Reshaping a nanobody interface against a Nocardia protein

The target is a mycothiol-dependent maleylpyruvate isomerase metal-binding domain-containing protein from Nocardia, or possibly one domain of it: MTTEQPTTDDIWAAVAHERTTLLDMLRELPESAWDTASLCDGWRIRDVVAHLLLATRVTLGSLVVNLVRARGDLDRLIHDTAVRLADRAPTTDLLTELQATVGSRVTPIGTKPIDRLMDLLVHGQDIAVPLGVDRAMPTQAAQWSLDRVWTMGVPFHARSRFAGYAFTASDTGWRAGTGTPITGTAAELLMVVTGRTPPPPR

The starting binder is a nanobody of 118 residues: QVQLVESGGGLVQPGGSLRLSCAASGFTFSSHGMTWVRQAPGKGPEWIAVIYPGGSIFRTDSTKGRFTISRDNAKNTLYLQMTSLKPEDTALYYCAKKKSPYNSKYYRGPGTQVTVSS

Here is the predicted structure of the unmutated complex.
């Protein structure tokens, strides 16, 4: 039995909550902590925050210019654009802009509202883990995001990468895949299928 | 371009120790998470551990207490210290690095063979 699908309002409420708690965490950081390496290769914490902001600001013109700079490589475009913004903006500006997004429902072309939630949950950990901060990932939001990552294909290809594994979220009952059993919380499995942590032991 | 080259494998008796090395080039090693994976004959790949630039480590329970992942950023080198080796540790061991923070594709090295046998 599949779990109940969230409404759009459920998703945006979870997004607002994640943005708020992320702001609370970031406001407590000394300036030097913003230069700590995140779990995203090549990104400092400031770059991750810049990336979260840029998801709501892409225009067709800026996309074309940045794609040319990246020689048509979308992953490089995303990476380098975040770094350029973070290099130019003081952390106070990044915080002000993140605060302004809390209630925003802007959904970039080619993405769904659930992708905003998934991004925030995973990148929240990309920030918190290197800092030694124990950041909670709400169970229901984690499960919705886990299901999205499993089904979406690009960019994670979770079904292909984890062919031969049967996942069970011990806290929600979410299940996917066939084969060797892997059990963990929805939050733990989300970090596995997004490539941040190894699978739990069989 | 990105290159990963493993070394330090070989034949070892049960209970023995080995230290594997992974020499990295073609990227800023110190800003990237690095992973050890092993693959035994006839089995799928098994992730062993990951170490991130800030020192955060995640590892499987199957090698807990016996295998230690570490890195030397000055030498662009990833290590796996293995102790109390068992015949079931026999596998090709390779290091891996994500191609991009946005997907789950990896560069990997050719690997180094570890054989634990009397």
């Amino acid at each position: 039995m599949t779990t109940e699908q969230p409404t759009t309002d459920d998703i945006w409420a979870a997004v607002a909550h994640e943005r708020t708690t992320l702001l609370d965490m970031l406001r407590e950081l000394p300036e030097s902590a913003w230069d700590t390496a995140s779990l995203c290769d090549g990104w400092r914490i400031r770059d991750v925050v810049a990336h979260l902001l840029l998801a709501t600001r892409v225009t067709l013109g800026s996309l074309v210019v940045n794609l040319v700079r990246a020689r048509g490589d979308l992953d490089r475009l995303i990476h380098d654009t975040a770094v350029r913004l973070a290099d130019r903006a003081p952390t106070t500006d990044l915080l002000t802009e993140l605060q302004a997004t809390v209630g925003s429902r802007v959904t970039p072309i080619g993405t769904k509202p659930i992708d905003r939630l998934m991004d925030l949950l995973v990148h929240g950990q990309d920030i918190a883990v290197p800092l030694g901060v124990d950041r909670a990932m709400p169970t229901q939001a984690a499960q919705w995001s886990l299901d999205r990552v499993w089904t979406m294909g690009v960019p994670f290809h979770a079904r292909s990468r984890f062919a031969g594994y049967a996942f069970t979220a011990s806290d929600t009952g979410w299940r996917a895949g066939t084969g060797t059993p892997i059990t963990g919380t929805a939050a733990e499995l989300l970090m596995v299928v997004t490539g941040r942590t190894p699978p739990p032991p069989r | 371009q990105v290159q990963l080259v493993e070394s330090g494998g070989g034949l070892v008796q049960p209970g023995g120790s080995l230290r594997l090395s992974c020499a990295a080039s073609g990227f800023t090693f110190s800003s990237h998470g690095m992973t050890w994976v092993r693959q035994a004959p006839g089995k799928g790949p098994e992730w062993i551990a990951v170490i991130y630039p800030g020192g955060s480590i995640f590892r499987t329970d199957s090698t807990k207490g016996r295998f230690t992942i570490s890195r030397d950023n000055a030498k662009n080198t990833l290590y796996l210290q293995m102790t109390s080796l068992k015949p079931e540790d026999t596998a090709l061991y390779y290091c891996a690095k994500k191609k991009s923070p946005y997907n789950s594709k990896y560069y990997r090295g050719p690997g180094t063979q570890v054989t634990v046998s009397s």

The target site consists largely of loops, including A37 to W43, V154 to F156 and G195 to P201, with helices supplying D75, I78, H79, V129 and R161. It mixes acidic, basic and nonpolar surfaces. The nanobody meets it with all three binding loops (CDR1, CDR2 and CDR3) and some framework. Residues are numbered sequentially along each chain, without an antibody numbering scheme.

All structures and binding effects here are predicted by computer, not measured in a laboratory. Each round makes replacements in the template, the best design so far, and is compared with it.

1. Problem: What does P101->Y + S104->W do in CDR3? Solution: Predicted binding is essentially unchanged, so the starting design remains the template. Binder position 101 trades the target's C40 for H123 and R196, while the tryptophan keeps target R161 and adds F156, T194 and G195. Binder N103 loses its hydrogen bond to target D75, which may offset the extra packing.

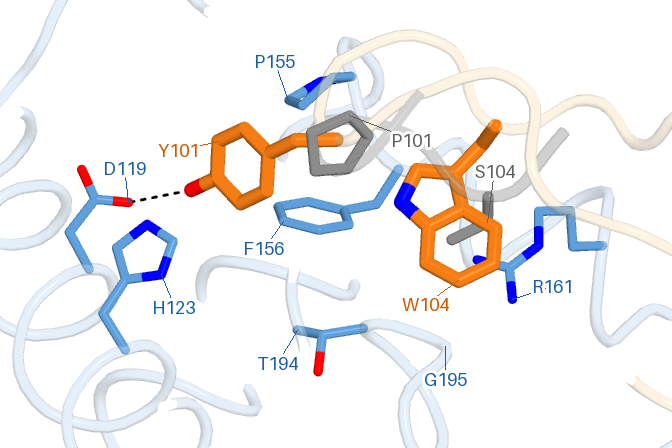
P101->Y + S104->W near target H123, F156 and R161, with old side chains gray, new ones orange and target residues blue. Here and below, any dashes link polar atoms that lie close in one sampled model; the text goes by what most predictions agree on, which may be fewer bonds.

2. Problem: How does Y102->F fare in CDR3? Solution: It ranks higher and becomes the template. The ring still lies against the target's W43, D75 and I78, and now reaches H79 too. Phenylalanine is tyrosine without the hydroxyl, so this partly nonpolar surface seems to prefer a plain ring.

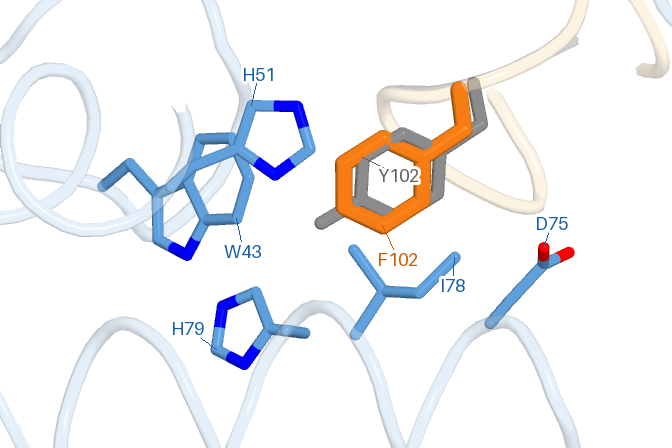
Y102->F among target W43, D75, I78 and H79.

3. Problem: What follows from G33->R + F102->E, in CDR1 and CDR3? Solution: Predicted binding is sharply reduced, and the template stays. The variant has no reliable bound position, so only the old contacts offer clues. Binder G33 made a backbone hydrogen bond to target D41, where arginine may not fit. Glutamate also replaces a well-packed ring with a negative charge near target D75. Either change could be responsible.

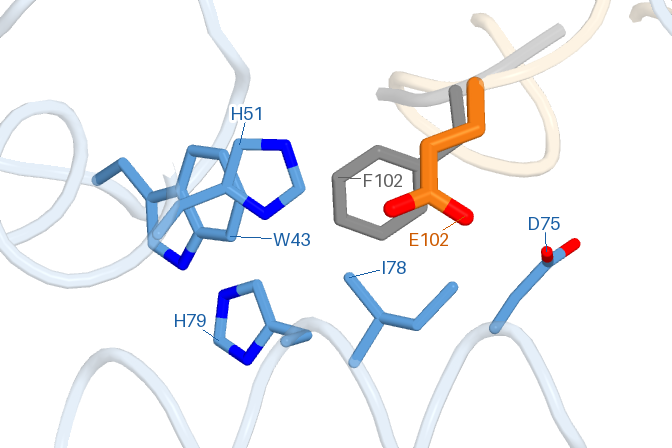
F102->E laid onto the template's pose, beside target W43, D75 and I78.

4. Problem: Where does S56->K + N103->E, in CDR2 and CDR3, rank? Solution: It ranks far lower and is dropped, with no dependable complex to inspect. Binder S56 only grazed the target's V129 and P130, while N103 hydrogen-bonded to target D75 and rested on P155. Repulsion between glutamate and that aspartate is plausible, but the lysine's share is unknown.

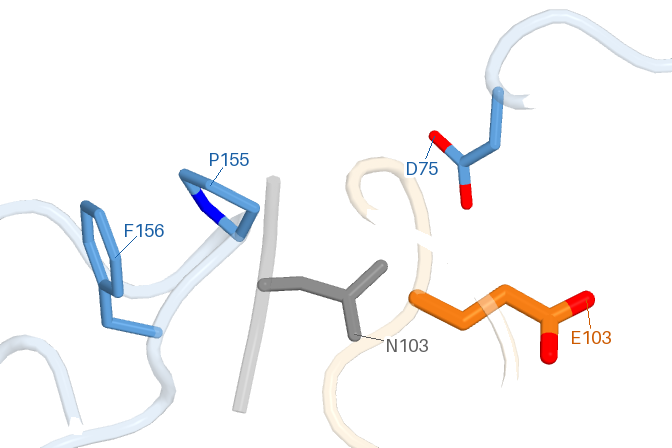
N103->E overlaid on the template's pose, with target D75, P155 and F156.

5. Problem: What is the effect of H32->K in CDR1? Solution: This replacement is predicted to impair binding severely and is not kept. The histidine lay against target D41, whereas the variant cannot be placed with confidence. Lysine might look like a natural partner for aspartate, but the compact ring may matter more here than an opposite charge.

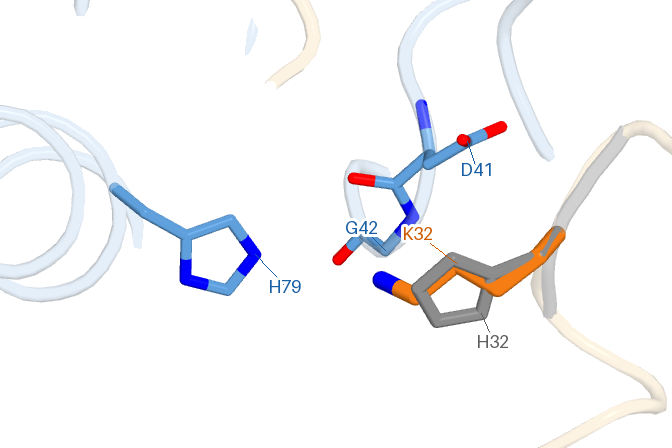
H32->K placed on the template's pose, near target D41, G42 and H79.

6. Problem: How does Y52->R + S104->V, in CDR2 and CDR3, compare? Solution: It underperforms badly in silico, with an uncertain binding geometry, and the template holds. Binder Y52 packed against the target's L39 and R196 and hydrogen-bonded to the R196 backbone. Arginine would bring a like charge to that spot, and valine cannot make the serine's hydrogen bond to target R161. The two effects cannot be separated.

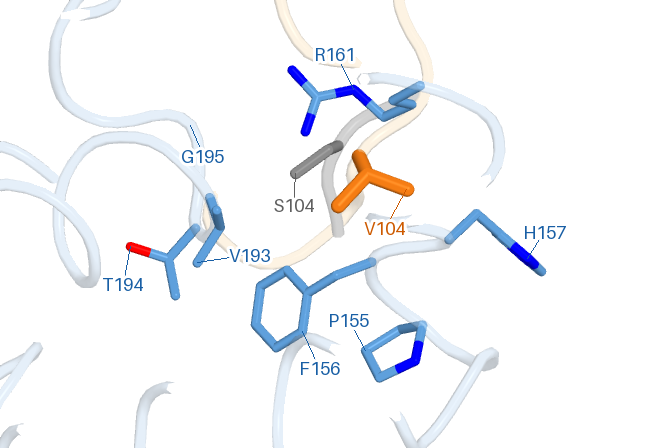
S104->V laid onto the template's pose, near target F156, R161 and T194.

7. Problem: What happens with S104->Y in CDR3? Solution: Predicted binding is improved, and Y104 joins F102 in the template. Serine engaged only target R161. Tyrosine gives up that hydrogen bond but spreads across the target's P155, F156, R161 and T194 and hydrogen-bonds to R196. Binder P101 gains contact with target D41, while F102 loses target H79 and N103 loses its hold on target D75 and P155. The broader coverage apparently outweighs those losses.

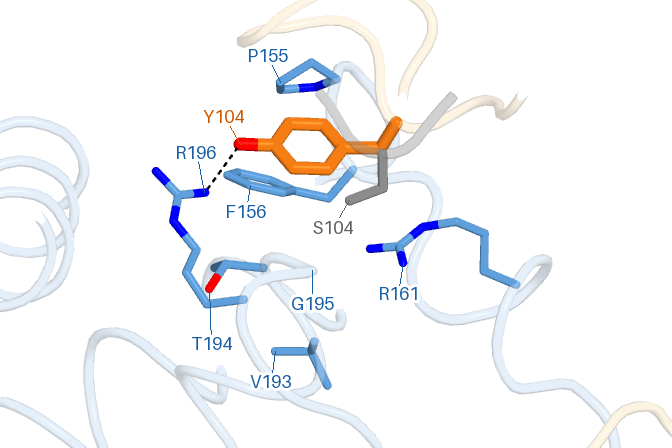
S104->Y among target P155, F156, R161, T194 and R196.

8. Problem: What does F102->Y do in this version of CDR3? Solution: It ranks worse, so F102 stays. Phenylalanine packed against the target's W43, H51, D75 and I78. Tyrosine retains W43 and I78 and forms hydrogen bonds to target H51 and H123. Those bonds may not repay the cost of taking a hydroxyl out of water, which agrees with round 2.

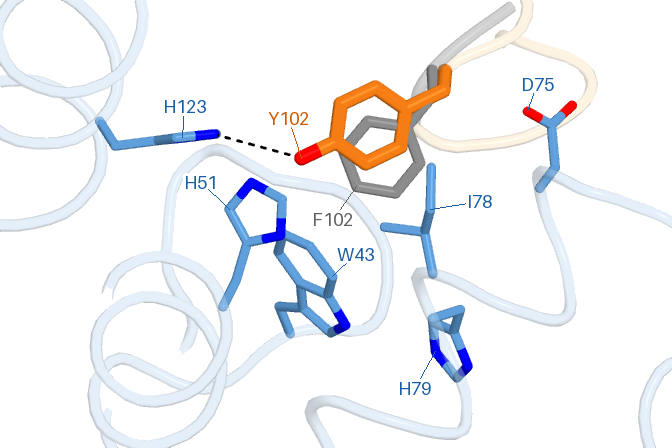
F102->Y with target W43, H51, I78 and H123.

9. Problem: How does the design respond to F58->W in CDR2? Solution: Predicted binding is greatly reduced, and the replacement is discarded. Phenylalanine sat against the target's V129, T197 and P198, and the variant yields no trustworthy arrangement. Tryptophan is also aromatic, but its larger double ring may fit this surface poorly.

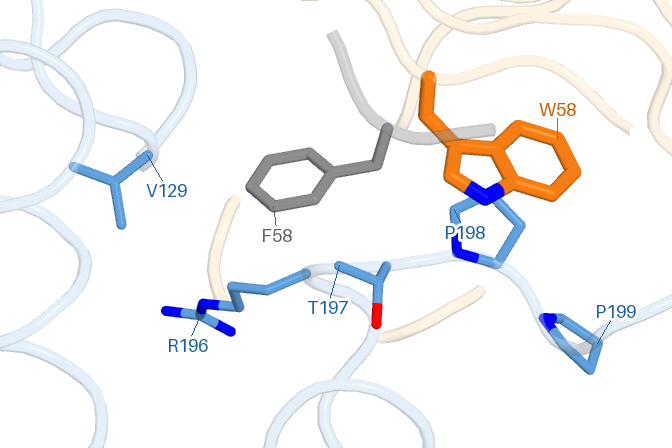
F58->W beside target V129, T197 and P198.

10. Problem: What comes of P53->R + S100->R, in CDR2 and CDR3? Solution: The pair ranks much worse and is set aside, its placement unresolved. Binder P53 touched target A37, and binder S100 packed against and hydrogen-bonded to target D75. Long arginines may crowd the places these small residues occupied, even with an acidic partner nearby.

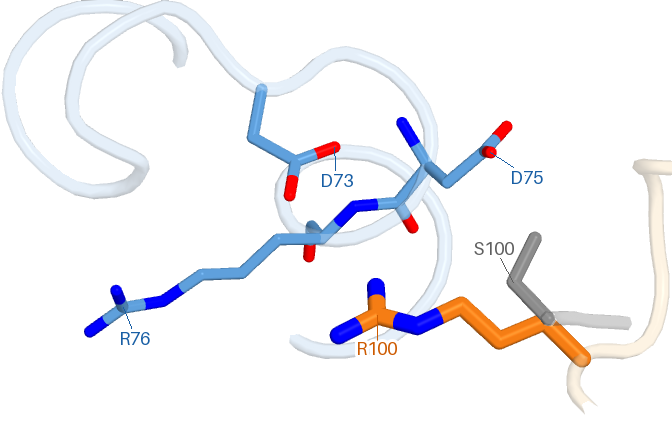
S100->R near target D73, D75 and R76.

11. Problem: How does Y52->G + N103->L, in CDR2 and CDR3, perform? Solution: It underperforms heavily in silico and gives no convincing complex, leaving the template as it is. Glycine removes the ring that covered target L39 and R196, whereas binder N103 only brushed target D75. The missing ring is the likelier cause, though this pair does not isolate it.

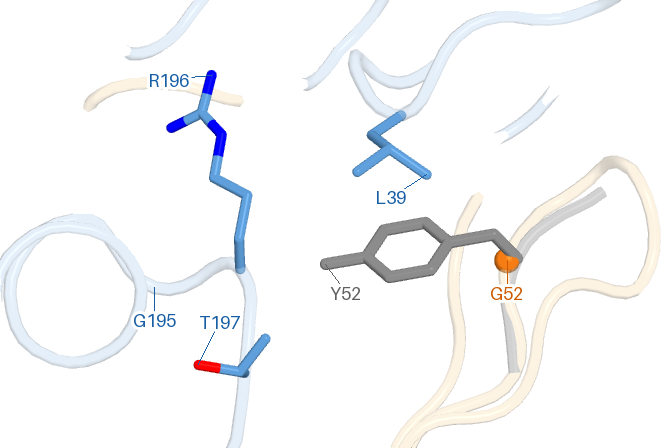
Y52->G overlaid on the template's pose, with target L39 and R196.

12. Problem: What does F58->P + Y104->N do across CDR2 and CDR3? Solution: It is predicted to impair binding greatly and is not carried forward. No reliable pose emerges. Two binder rings disappear together, one from the target's V129, T197 and P198 and the other from its patch around F156 and R161. Proline may also distort the local backbone.

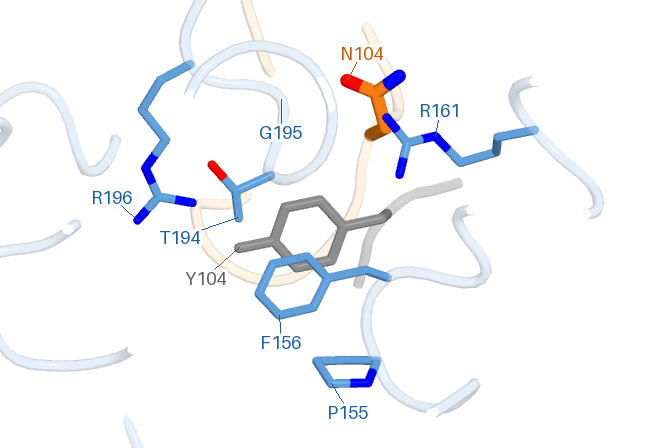
Y104->N near target F156, R161, T194 and R196.

13. Problem: Where does G33->Y + Y106->R, in CDR1 and CDR3, land? Solution: It ranks far lower, with no clear docking position, and the template is retained. A ring at binder position 33 could obstruct the backbone's approach to target D41. Binder Y106 had only a glancing contact with target G195, but arginine there might add unwelcome charge near R196.

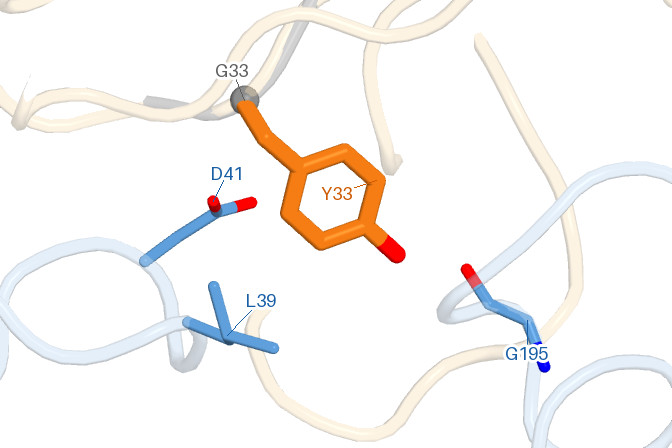
G33->Y placed on the template's pose, beside target L39, D41 and G195.

14. Problem: What is the result of F58->M in CDR2? Solution: Predicted binding is strongly reduced, so F58 remains. The variant's contacts cannot be assigned reliably. Methionine is nonpolar but flexible, and it probably cannot reproduce the flat face that phenylalanine presents to target V129, T197 and P198.

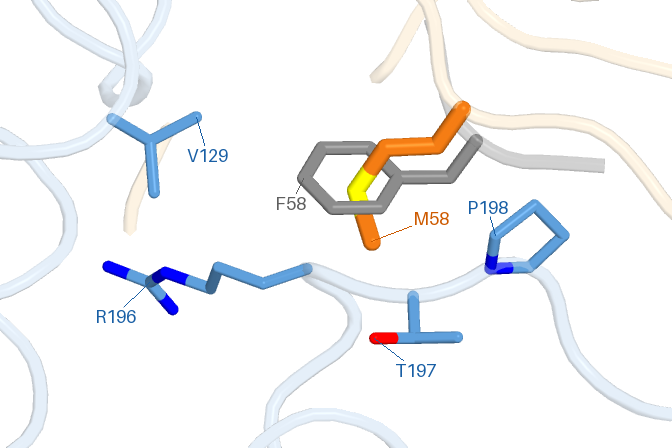
F58->M with target V129, T197 and P198.

15. Problem: How does F58->I + Y104->V, in CDR2 and CDR3, turn out? Solution: This variant ranks much lower, lacks a credible bound structure and is dropped. Both new side chains are hydrophobic, but they are short and branched. They may be unable to span the target surfaces around P198 and F156 that the rings covered.

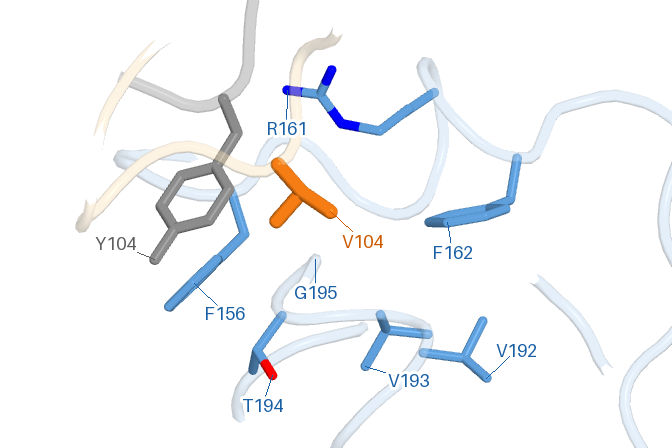
Y104->V among target F156, R161, T194 and G195.

16. Problem: What changes with S56->R in CDR2? Solution: It ranks about the same, and the template keeps its serine. That serine skimmed the target's L39, V129 and P130, while arginine packs against V129. This position seems peripheral enough to accommodate a long, charged side chain without benefiting from it.

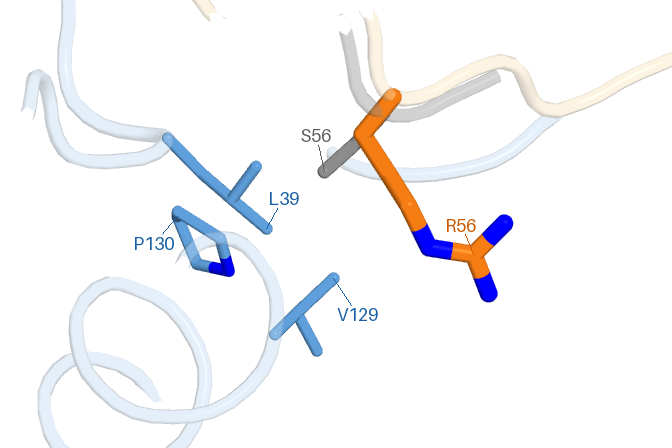
S56->R near target L39, V129 and P130.

17. Problem: How does P101->Y + N103->L fare in CDR3? Solution: It outperforms the template in silico, and both replacements are carried forward. Binder Y101 keeps the proline's contact with target D41, adds D75 and H79, and makes a backbone hydrogen bond to D75. Binder L103 rests on target P155, replacing the asparagine's faint contact with D75. Nearby, binder F102 regains target H79 and bonds to D75 through its backbone, and binder Y104 gains a hydrogen bond to the target's T194 backbone. Binder S100 lets go of D75, and binder K98 no longer sits close to the like charge of target R196. The loop appears to settle differently, and the credit belongs to the pair.

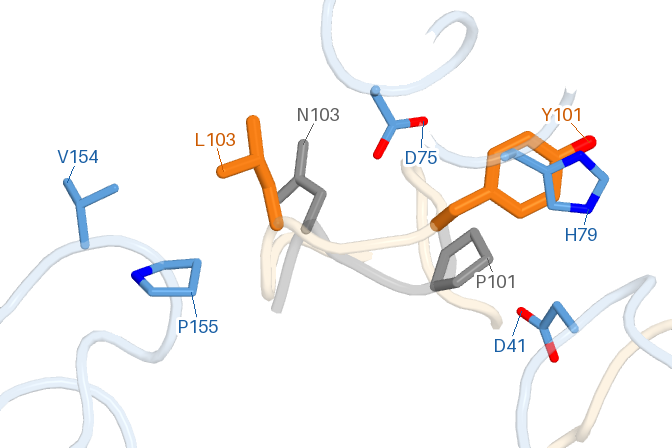
P101->Y + N103->L with target D41, D75, H79 and P155.

18. Problem: What does Y104->D do in CDR3? Solution: Predicted binding is reduced, and Y104 stays. Tyrosine packed against the target's F156, R161, T194 and G195, with hydrogen bonds to R196 and the backbones of P155 and T194. Aspartate keeps only R161, forming a salt bridge, and binder K98 is again close to target R196. The charge pair seems a poor exchange for the ring's wide contact.

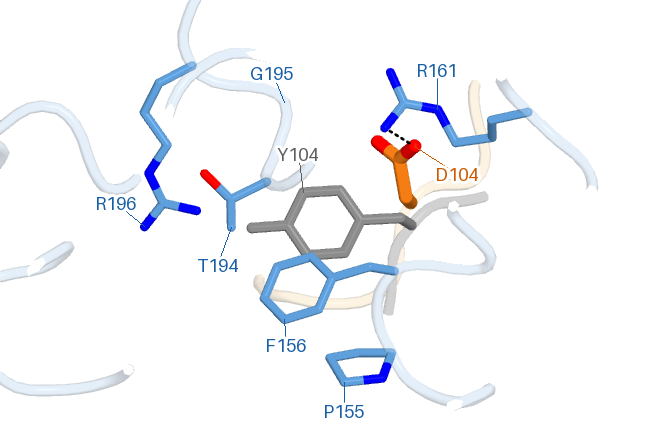
Y104->D beside target F156, R161, T194 and R196.

The best design overall is the template from round 17, carrying P101->Y + Y102->F + N103->L + S104->Y. It ranks far higher than the start, and its interface is predicted with confidence.

Its sequence is: QVQLVESGGGLVQPGGSLRLSCAASGFTFSSHGMTWVRQAPGKGPEWIAVIYPGGSIFRTDSTKGRFTISRDNAKNTLYLQMTSLKPEDTALYYCAKKKSYFLYKYYRGPGTQVTVSS

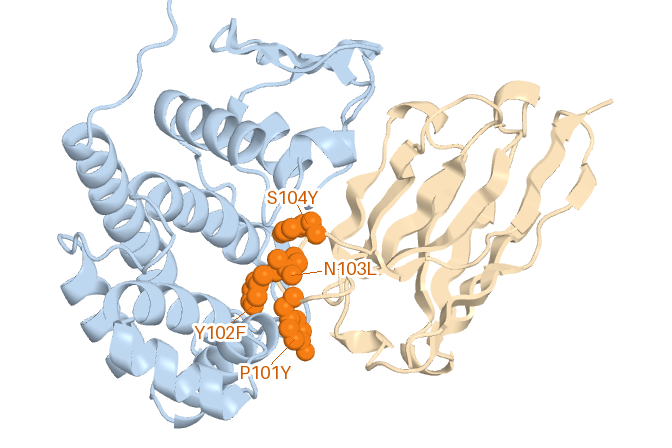
The whole final complex, with the target pale blue, the binder pale orange and side chains that differ from the start as orange spheres.

For this target, the predictions favor an aromatic and nonpolar stretch in CDR3. Binder position 102 does best with phenylalanine against target W43, I78 and H79. Position 104 does best with tyrosine, which covers target F156 and R161 while hydrogen-bonding to T194 and R196. Binder Y101 and L103 are favored as a pair, in a loop whose backbone supplies the hydrogen bonds to target D75.

Elsewhere, the predictions favor keeping binder H32 and G33 against target D41, Y52 against target L39 and R196, and F58 against target V129, T197 and P198. Single replacements support H32 and F58, while the case for G33 and Y52 rests on paired changes. Binder S31 and the framework's W47 and D61 also contact the target but are untested, and position 56 tolerates arginine.

The predictions argue against tryptophan or methionine at binder position 58, a hydroxyl on the ring at 102, and small side chains at 104. They also discourage placing a charge simply because an opposite one is nearby: lysine at 32 and aspartate at 104 both rank below the rings they replace.